# A nanobody against a Halorhabdus universal stress protein

The binding site on this universal stress protein from Halorhabdus posed a mixed chemical problem. A helix and a nearby loop presented nonpolar side chains, while the adjoining turn and strand offered polar backbone groups. A nanobody had to cover the former without leaving the latter buried and unpaired.

Target sequence: MQVLVGVGGTERSFGALEGALERARQAGDEVAVAVFDDPSATLTREQVRDRISTILEEYDRDVKLQDIDGDPGSQLVQVAENGEFDQLVLGDGNRTPMGKIQLDSIAQFVLFNSHVTVKLVR

Starting nanobody: QVQLQESGGGLVQAGGSLRLSCKASGISVSSAILTWYRQAPGKERELVALISGYEQVTTVDSVKGRFTISRDNVQNTVYLEMNNLKPEDTAVYYCNAIGRDGYNPYWGQGTQVTVSS

In silico complex, binder last:
């Protein structure tokens, strides 16, 4: 299975990458990473890439990284469809002040604008 | 006005099954993103399963293979089929809908699922 992981710099997105790499080890998936700017995260793009590199070394994996510029939702759809990925993995949504978790706008955009299978990871 | 009404919760023994229903009005389940969430006592609400207008389905790993989300566009209803229930599945289950205009998610009132050991 070809899996695209979207990493925007939240802990959930790094956790999504770790989960995808662990599954790939067990199931033989091919993993690629799309790096984007998540407005809810405080890390710079460089810091996100550094953290990804550390994770990849821990899992002894060398995967293709793509930087995403512009609108993350539309760009993730484009990458996933052009690369014919079977699955797009994203971290789950942000919590509201009331403690309810909402699907974030990037995930909503992907689900409304593409047929790609989406996996949401905590 | 959009309304979501959950039903089908109850008390069940571990290993048992339940089917939750979420009847929608004011929004079409065929074109919305429909999501089941759950909230256990003292825990944060978490996503369980989702179905989109493109028939994309996702389930969280903790329920994968045990829970199935589906919909009936004629009845305008979304289902969560829960099999091999475990005590840790005990929670209030909430139906959530997001329409294409996306700004206001809609929530049902929740239905209690209690799994005894």

Residues were numbered sequentially along each chain, not by an antibody scheme. All structures and effects came from computation, and none was measured experimentally.

Initially, the nanobody's CDR1 and CDR3 met the target helix around Leu111 and Phe112, CDR2 reached the turn and strand from Ser114 to Val118, and the framework touched Ile101. Every swap was made in the nanobody, and each trial was compared with the current lead, at first the starting design.

## CDR2 at the turn and strand

Trial 1, p.Ser52Thr + p.Tyr54Asn + p.Thr58Ile + p.Gly102Asn, gave a large predicted gain and became the current lead. Tyr54 had rested against target residues Phe112 to His115, whereas the smaller Asn54 hydrogen-bonded to the backbone of Leu111 and Ser114. Ile58 gave up threonine's bond to the target's Val118 backbone and packed on Leu120, while the nanobody's Gln56 picked up a bond to Val118. Thr52 stayed on target Leu111, and Asn102 made no lasting contact. Amides facing backbone and a hydrocarbon facing leucine plausibly suited the site, though no swap could be credited alone.

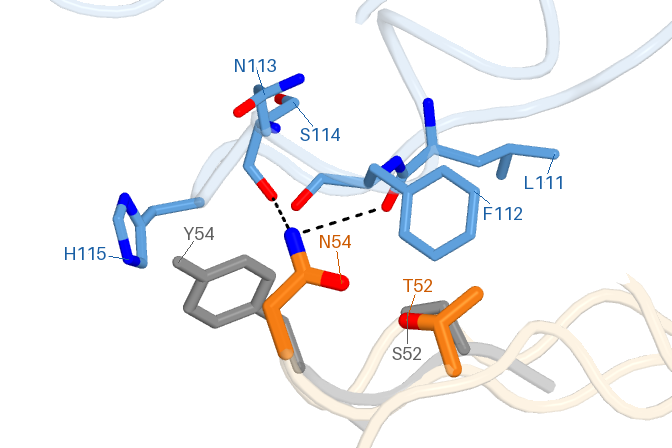
The swaps p.Tyr54Asn and p.Ser52Thr beside target Leu111 to His115, with old side chains gray, new ones orange and target residues blue. These views use one predicted model apiece and draw its polar contacts as dashes; the text follows the consensus of the predictions, so the two can differ.

Trial 2, p.Leu50Thr + p.Gln56Asp, was predicted to impair binding severely, and no reliable complex emerged. Leu50 had covered target Leu103 and Leu111, and Gln56 had bonded to the backbone of Ser114, Val116 and Val118. Threonine offered less nonpolar surface, and the shorter, charged aspartate could not donate hydrogen bonds to carbonyls. Either change could have been responsible.

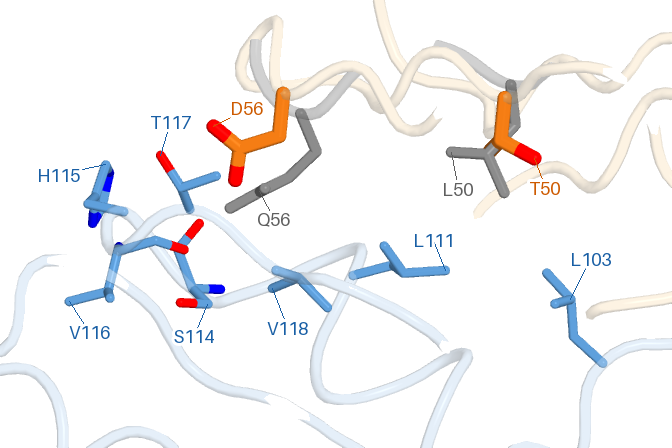
The swaps p.Gln56Asp and p.Leu50Thr, laid onto the earlier pose, near target Leu103, Leu111 and Ser114 to Val118.

## The loops around the helix

In trial 3, p.Asn54Val + p.Tyr103Trp, the modelled interface deteriorated sharply, leaving the pose uncertain. Valine had no side-chain group to reproduce Asn54's hydrogen bonds. Tyr103 had lain against target Gln108 and Phe112, where a larger ring may have fitted poorly.

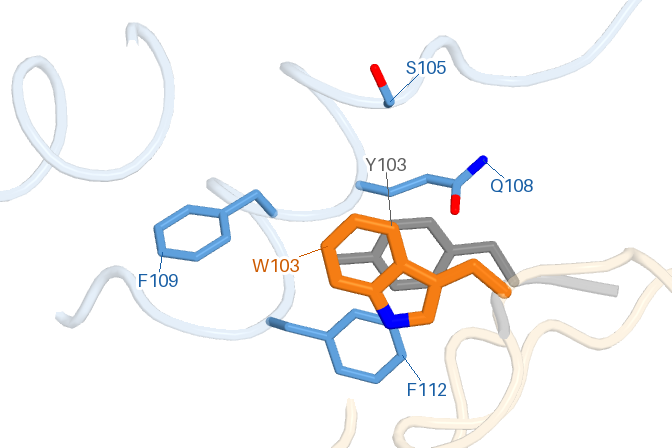
The swap p.Tyr103Trp with target Ser105, Gln108, Phe109 and Phe112.

Trial 4, p.Ile33Thr + p.Tyr103Pro, brought a large predicted loss, with no dependable pose. Ile33 had touched target Leu103, Leu111 and Phe112, so threonine would have put a hydroxyl into a nonpolar patch. Proline at 103 may also have constrained CDR3 unfavorably.

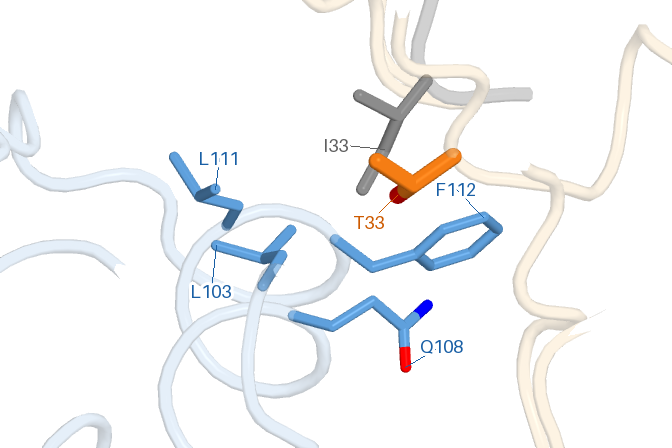
The swap p.Ile33Thr with target Leu103, Gln108, Leu111 and Phe112.

With p.Gly53Pro + p.Tyr103Gly in trial 5, the modelled interface improved, and both swaps were carried forward. Pro53 laid its ring against target Phe112, where glycine had made no consistent contact. Gly103 lost the tyrosine's packing but hydrogen-bonded through its backbone to target Gln108. An aromatic ring at 103 was thus dispensable here, and glycine may have let the loop approach more closely. The gain came even though the nanobody's Arg45 now sat near the like-charged target Lys100.

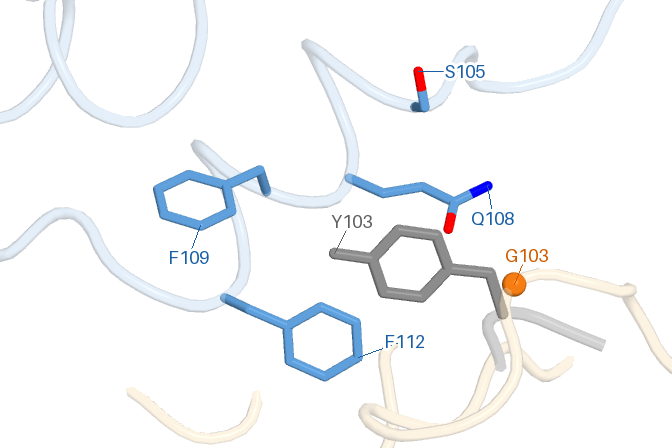
The swap p.Tyr103Gly with target Ser105, Gln108, Phe109 and Phe112.

## CDR2 and CDR3 between helix and strand

Trial 6, p.Thr52Tyr + p.Pro53Ala + p.Asn54Thr + p.Gly99Ile, was predicted to diminish binding greatly and yielded no trustworthy pose. Thr52 had contacted target Leu111, Pro53 had met Phe112, and Asn54 had bonded to the backbone of Phe112 and Ser114. Tyrosine may have crowded the first contact, while alanine and threonine may have fallen short of the others. Gly99 had only grazed Phe112.

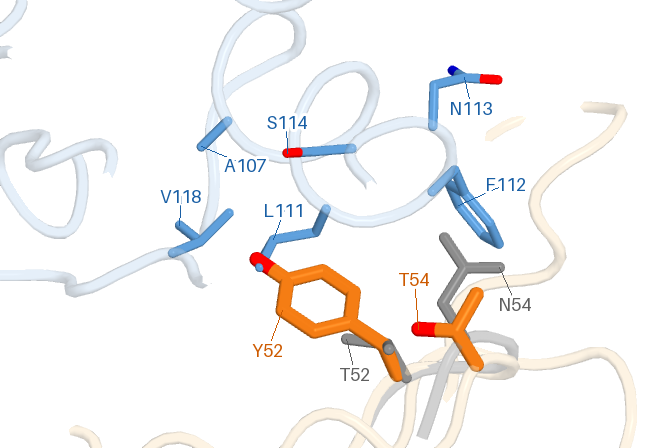
The swaps p.Asn54Thr and p.Thr52Tyr, laid onto the earlier pose, near target Leu111 to Ser114 and Val118.

Trial 7, p.Ala32Met + p.Gln56Thr + p.Ile58Val + p.Gly99Glu, produced a predicted loss. Thr56 kept none of glutamine's bonds to the target backbone, and Val58 lost isoleucine's packing on Val118 and Leu120. Positions 32 and 99 stayed at the fringe of target Phe112. Insufficient reach toward the strand was therefore the likeliest explanation.

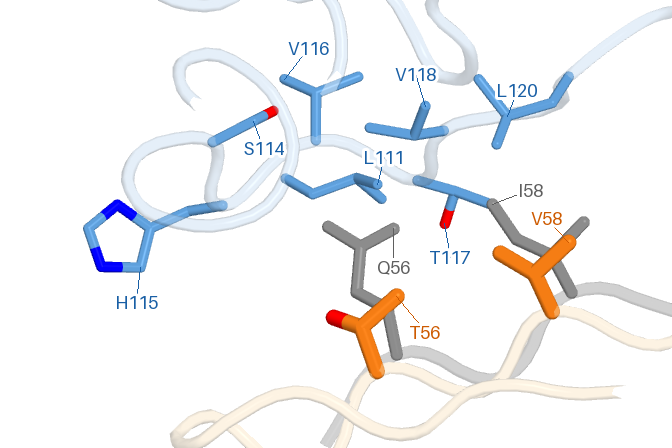
The swaps p.Gln56Thr and p.Ile58Val along target Ser114 to Val118 and Leu120.

The modelled interface deteriorated in trial 8, p.Pro53Gly + p.Gly99Leu + p.Arg100Ser. Gly53 surrendered the proline's contact with target Phe112. Ser100 still touched that residue but lacked arginine's hydrogen bonds to its backbone and to Asn113. Leu99 added little contact, so the end of the helix was probably held less well.

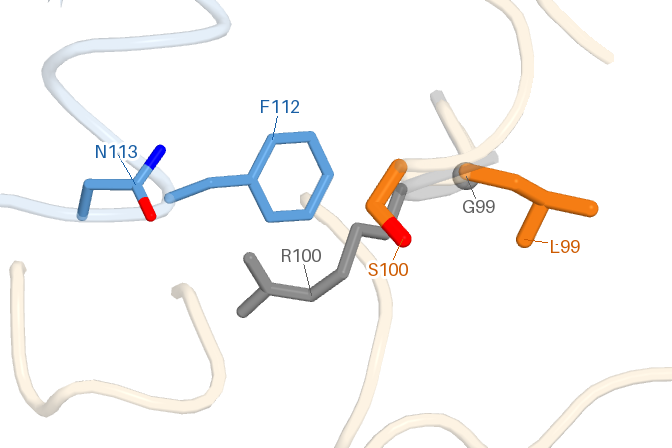
The swaps p.Arg100Ser and p.Gly99Leu beside target Phe112 and Asn113.

Trial 9, p.Thr52Ile + p.Gly99Asn, was predicted to impair binding. Ile52 still packed on target Leu111, and Asn99 remained peripheral. However, the nanobody's Asn54 lost its backbone bond to Phe112, and Gln56 lost those to Ser114 and Val116. The bulkier isoleucine may have pushed its neighbors out of position.

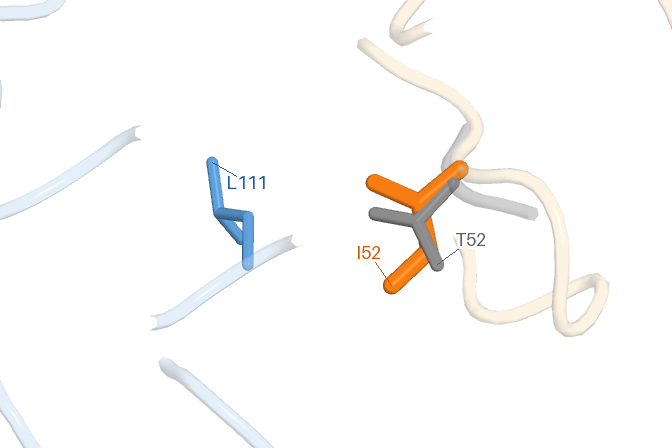
The swap p.Thr52Ile against target Leu111.

## The nonpolar face of the helix

For trial 10, p.Leu50Trp + p.Ile98Leu, the predicted loss was large, and the binding mode was unresolved. Leu50 had rested on target Leu111, and Ile98 on Leu103 and Gln108. Both replacements were hydrophobic, which pointed to shape as the difficulty, perhaps the bulk of tryptophan.

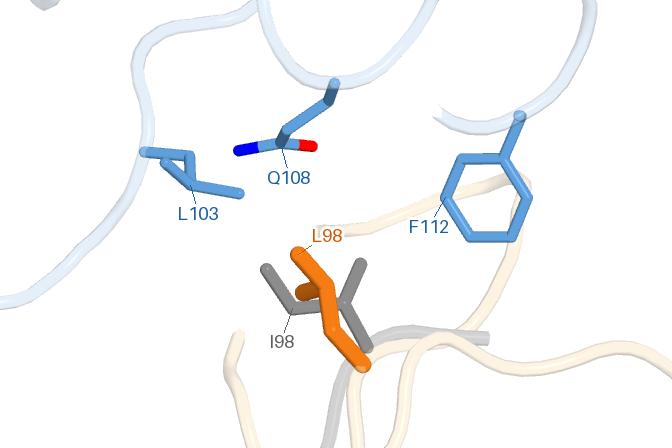
The swap p.Ile98Leu with target Leu103, Gln108 and Phe112.

Trial 11, p.Ala32Phe + p.Thr52Ile + p.Gly99Leu + p.Arg100Leu, was predicted to impair binding heavily, and no credible pose was found. Leu100 could not reproduce arginine's hydrogen bonds to target Phe112 and Asn113, and Ile52 repeated a swap from trial 9. Ala32 and Gly99 had scarcely reached Phe112. Added nonpolar bulk did not suffice, although the cause could not be isolated.

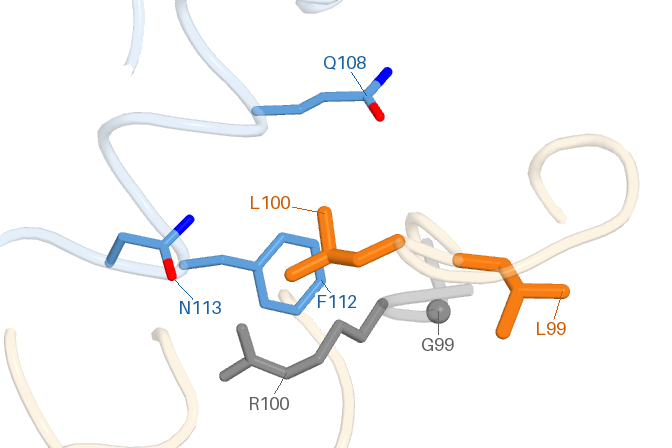
The swaps p.Arg100Leu and p.Gly99Leu, laid onto the earlier pose, near target Gln108, Phe112 and Asn113.

Trial 12, p.Ile33Leu + p.Gly99Leu + p.Asp101Pro, was predicted to boost binding and became the current lead. Asp101 had made no stable contact, whereas Pro101 packed against target Phe109 and Phe112. Leu33 preserved the contacts with Leu111 and Phe112, and Leu99 remained marginal. Elsewhere, the nanobody's Leu47 and Leu50 engaged target Leu103, and Arg45 no longer lay near Lys100. A nonpolar ring meeting two phenylalanines was a plausible, though unisolated, source of the gain.

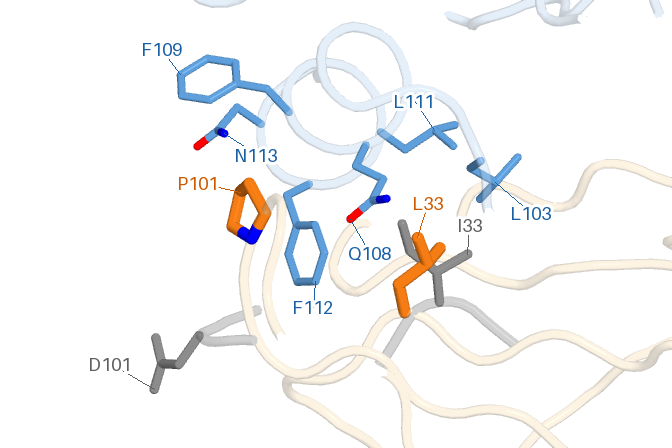
The swaps p.Ile33Leu and p.Asp101Pro with target Leu103, Phe109, Leu111 and Phe112.

## The strand and the interface rim

A large predicted loss followed p.Leu50Tyr + p.Ile58Ala + p.Asn102Gln in trial 13. Tyr50 kept target Leu111, reached Leu120 and bonded to the Val118 backbone, but abandoned Leu103. Ala58 lost isoleucine's contacts with the strand, while Gln102 matched asparagine's with target Ser105 and Gln108. The new hydrogen bond apparently did not offset the lost aliphatic packing.

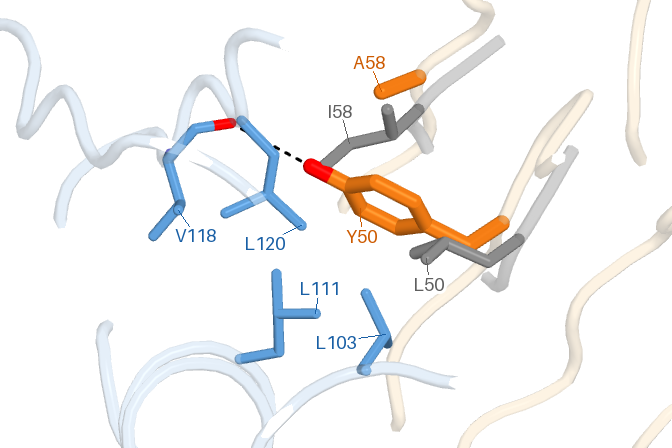
The swaps p.Leu50Tyr and p.Ile58Ala with target Leu103, Leu111, Val118 and Leu120.

Trial 14, p.Ser31Thr + p.Asn104Val, left the modelled interface essentially unchanged and was not retained. Position 31 only brushed target Phe112 with either residue, and position 104 had no regular partner.

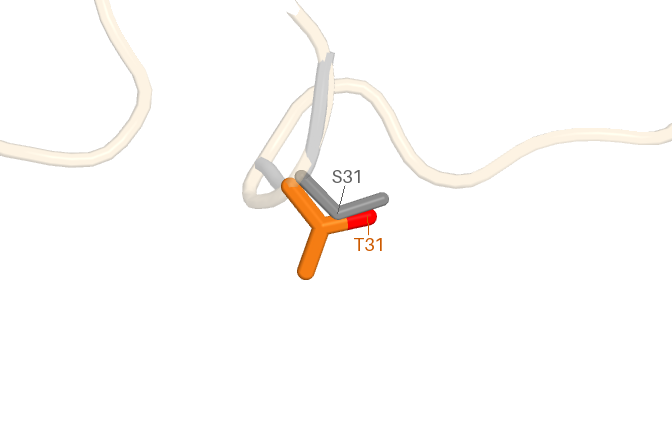
The swap p.Ser31Thr, with no target residue close enough to be drawn.

Trial 15, p.Ile58Gln + p.Leu99Phe, was predicted to diminish binding. Gln58 bonded to the target backbone at Val118 and Leu120 and touched Lys119 and Leu120, but lost the packing on Val118. Phe99, like leucine, hardly met target Phe112. The contacts did not readily explain the loss, although burying an amide may have cost more than its bonds repaid.

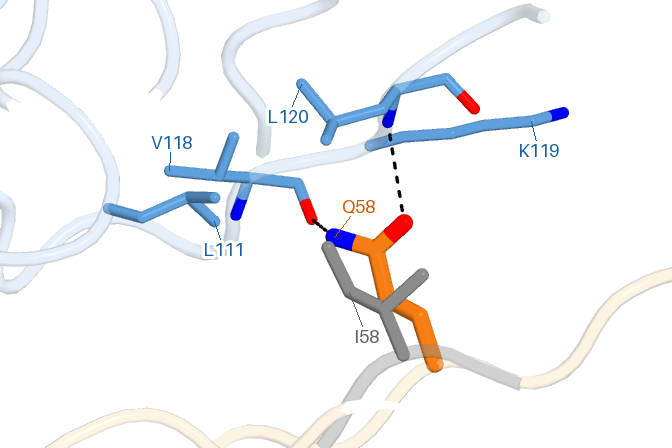
The swap p.Ile58Gln with target Leu111, Val118, Lys119 and Leu120.

Trial 16, p.Ser28Thr + p.Leu34Met + p.Glu55Gly, was predicted to be about neutral and was not adopted. None of these positions consistently touched the target before or after, though the nanobody's Asn54 lost its backbone bond to Phe112.

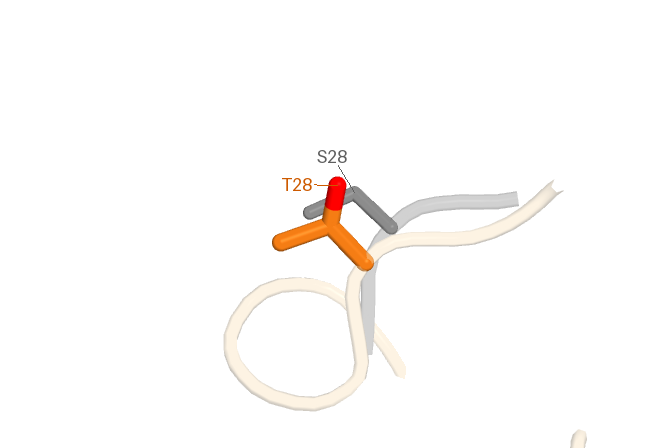
The swap p.Ser28Thr, with no target residue near enough to be shown.

## The complete interface

The best design came from trial 12 and combined the swaps of trials 1, 5 and 12. It showed a large predicted gain over the start, with moderate confidence in the modelled interface.

Final nanobody: QVQLQESGGGLVQAGGSLRLSCKASGISVSSALLTWYRQAPGKERELVALITPNEQVITVDSVKGRFTISRDNVQNTVYLEMNNLKPEDTAVYYCNAILRPNGNPYWGQGTQVTVSS

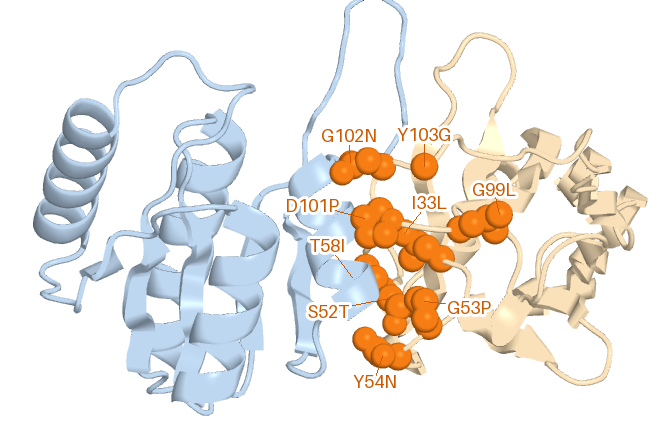
The final complex, with the target pale blue, the nanobody pale orange and side chains differing from the start as orange spheres.

The predictions favored close-fitting nonpolar side chains over the target's hydrophobic face. The nanobody's Leu33, Leu50 and small Thr52 covered Leu111, while Leu33, Pro53, Ile98 and Pro101 surrounded Phe112, with Pro101 also reaching Phe109. Framework Tyr37, Arg45 and Trp107 enclosed target Ile101, and Leu47 joined Leu50 on Leu103. At the turn and strand, the predictions favored the amides of Asn54 and Gln56 against the target backbone, followed by Ile58 on Val118 and Leu120. In CDR3, Gly103 was favored alongside Asn102, which met target Ser105 and Gln108.

Because swaps always came in groups, the cautions remained inferences. The predictions disfavored designs with aromatic residues or threonine at nanobody position 50, added bulk at 52, no amide at 54 or 56, or a shorter or polar residue at 58. Both designs that replaced Arg100 also fared worse, although it was not a steady contact in the final model. Overall, they favored compact nonpolar packing on the helix and amides long enough to pair with the neighboring backbone.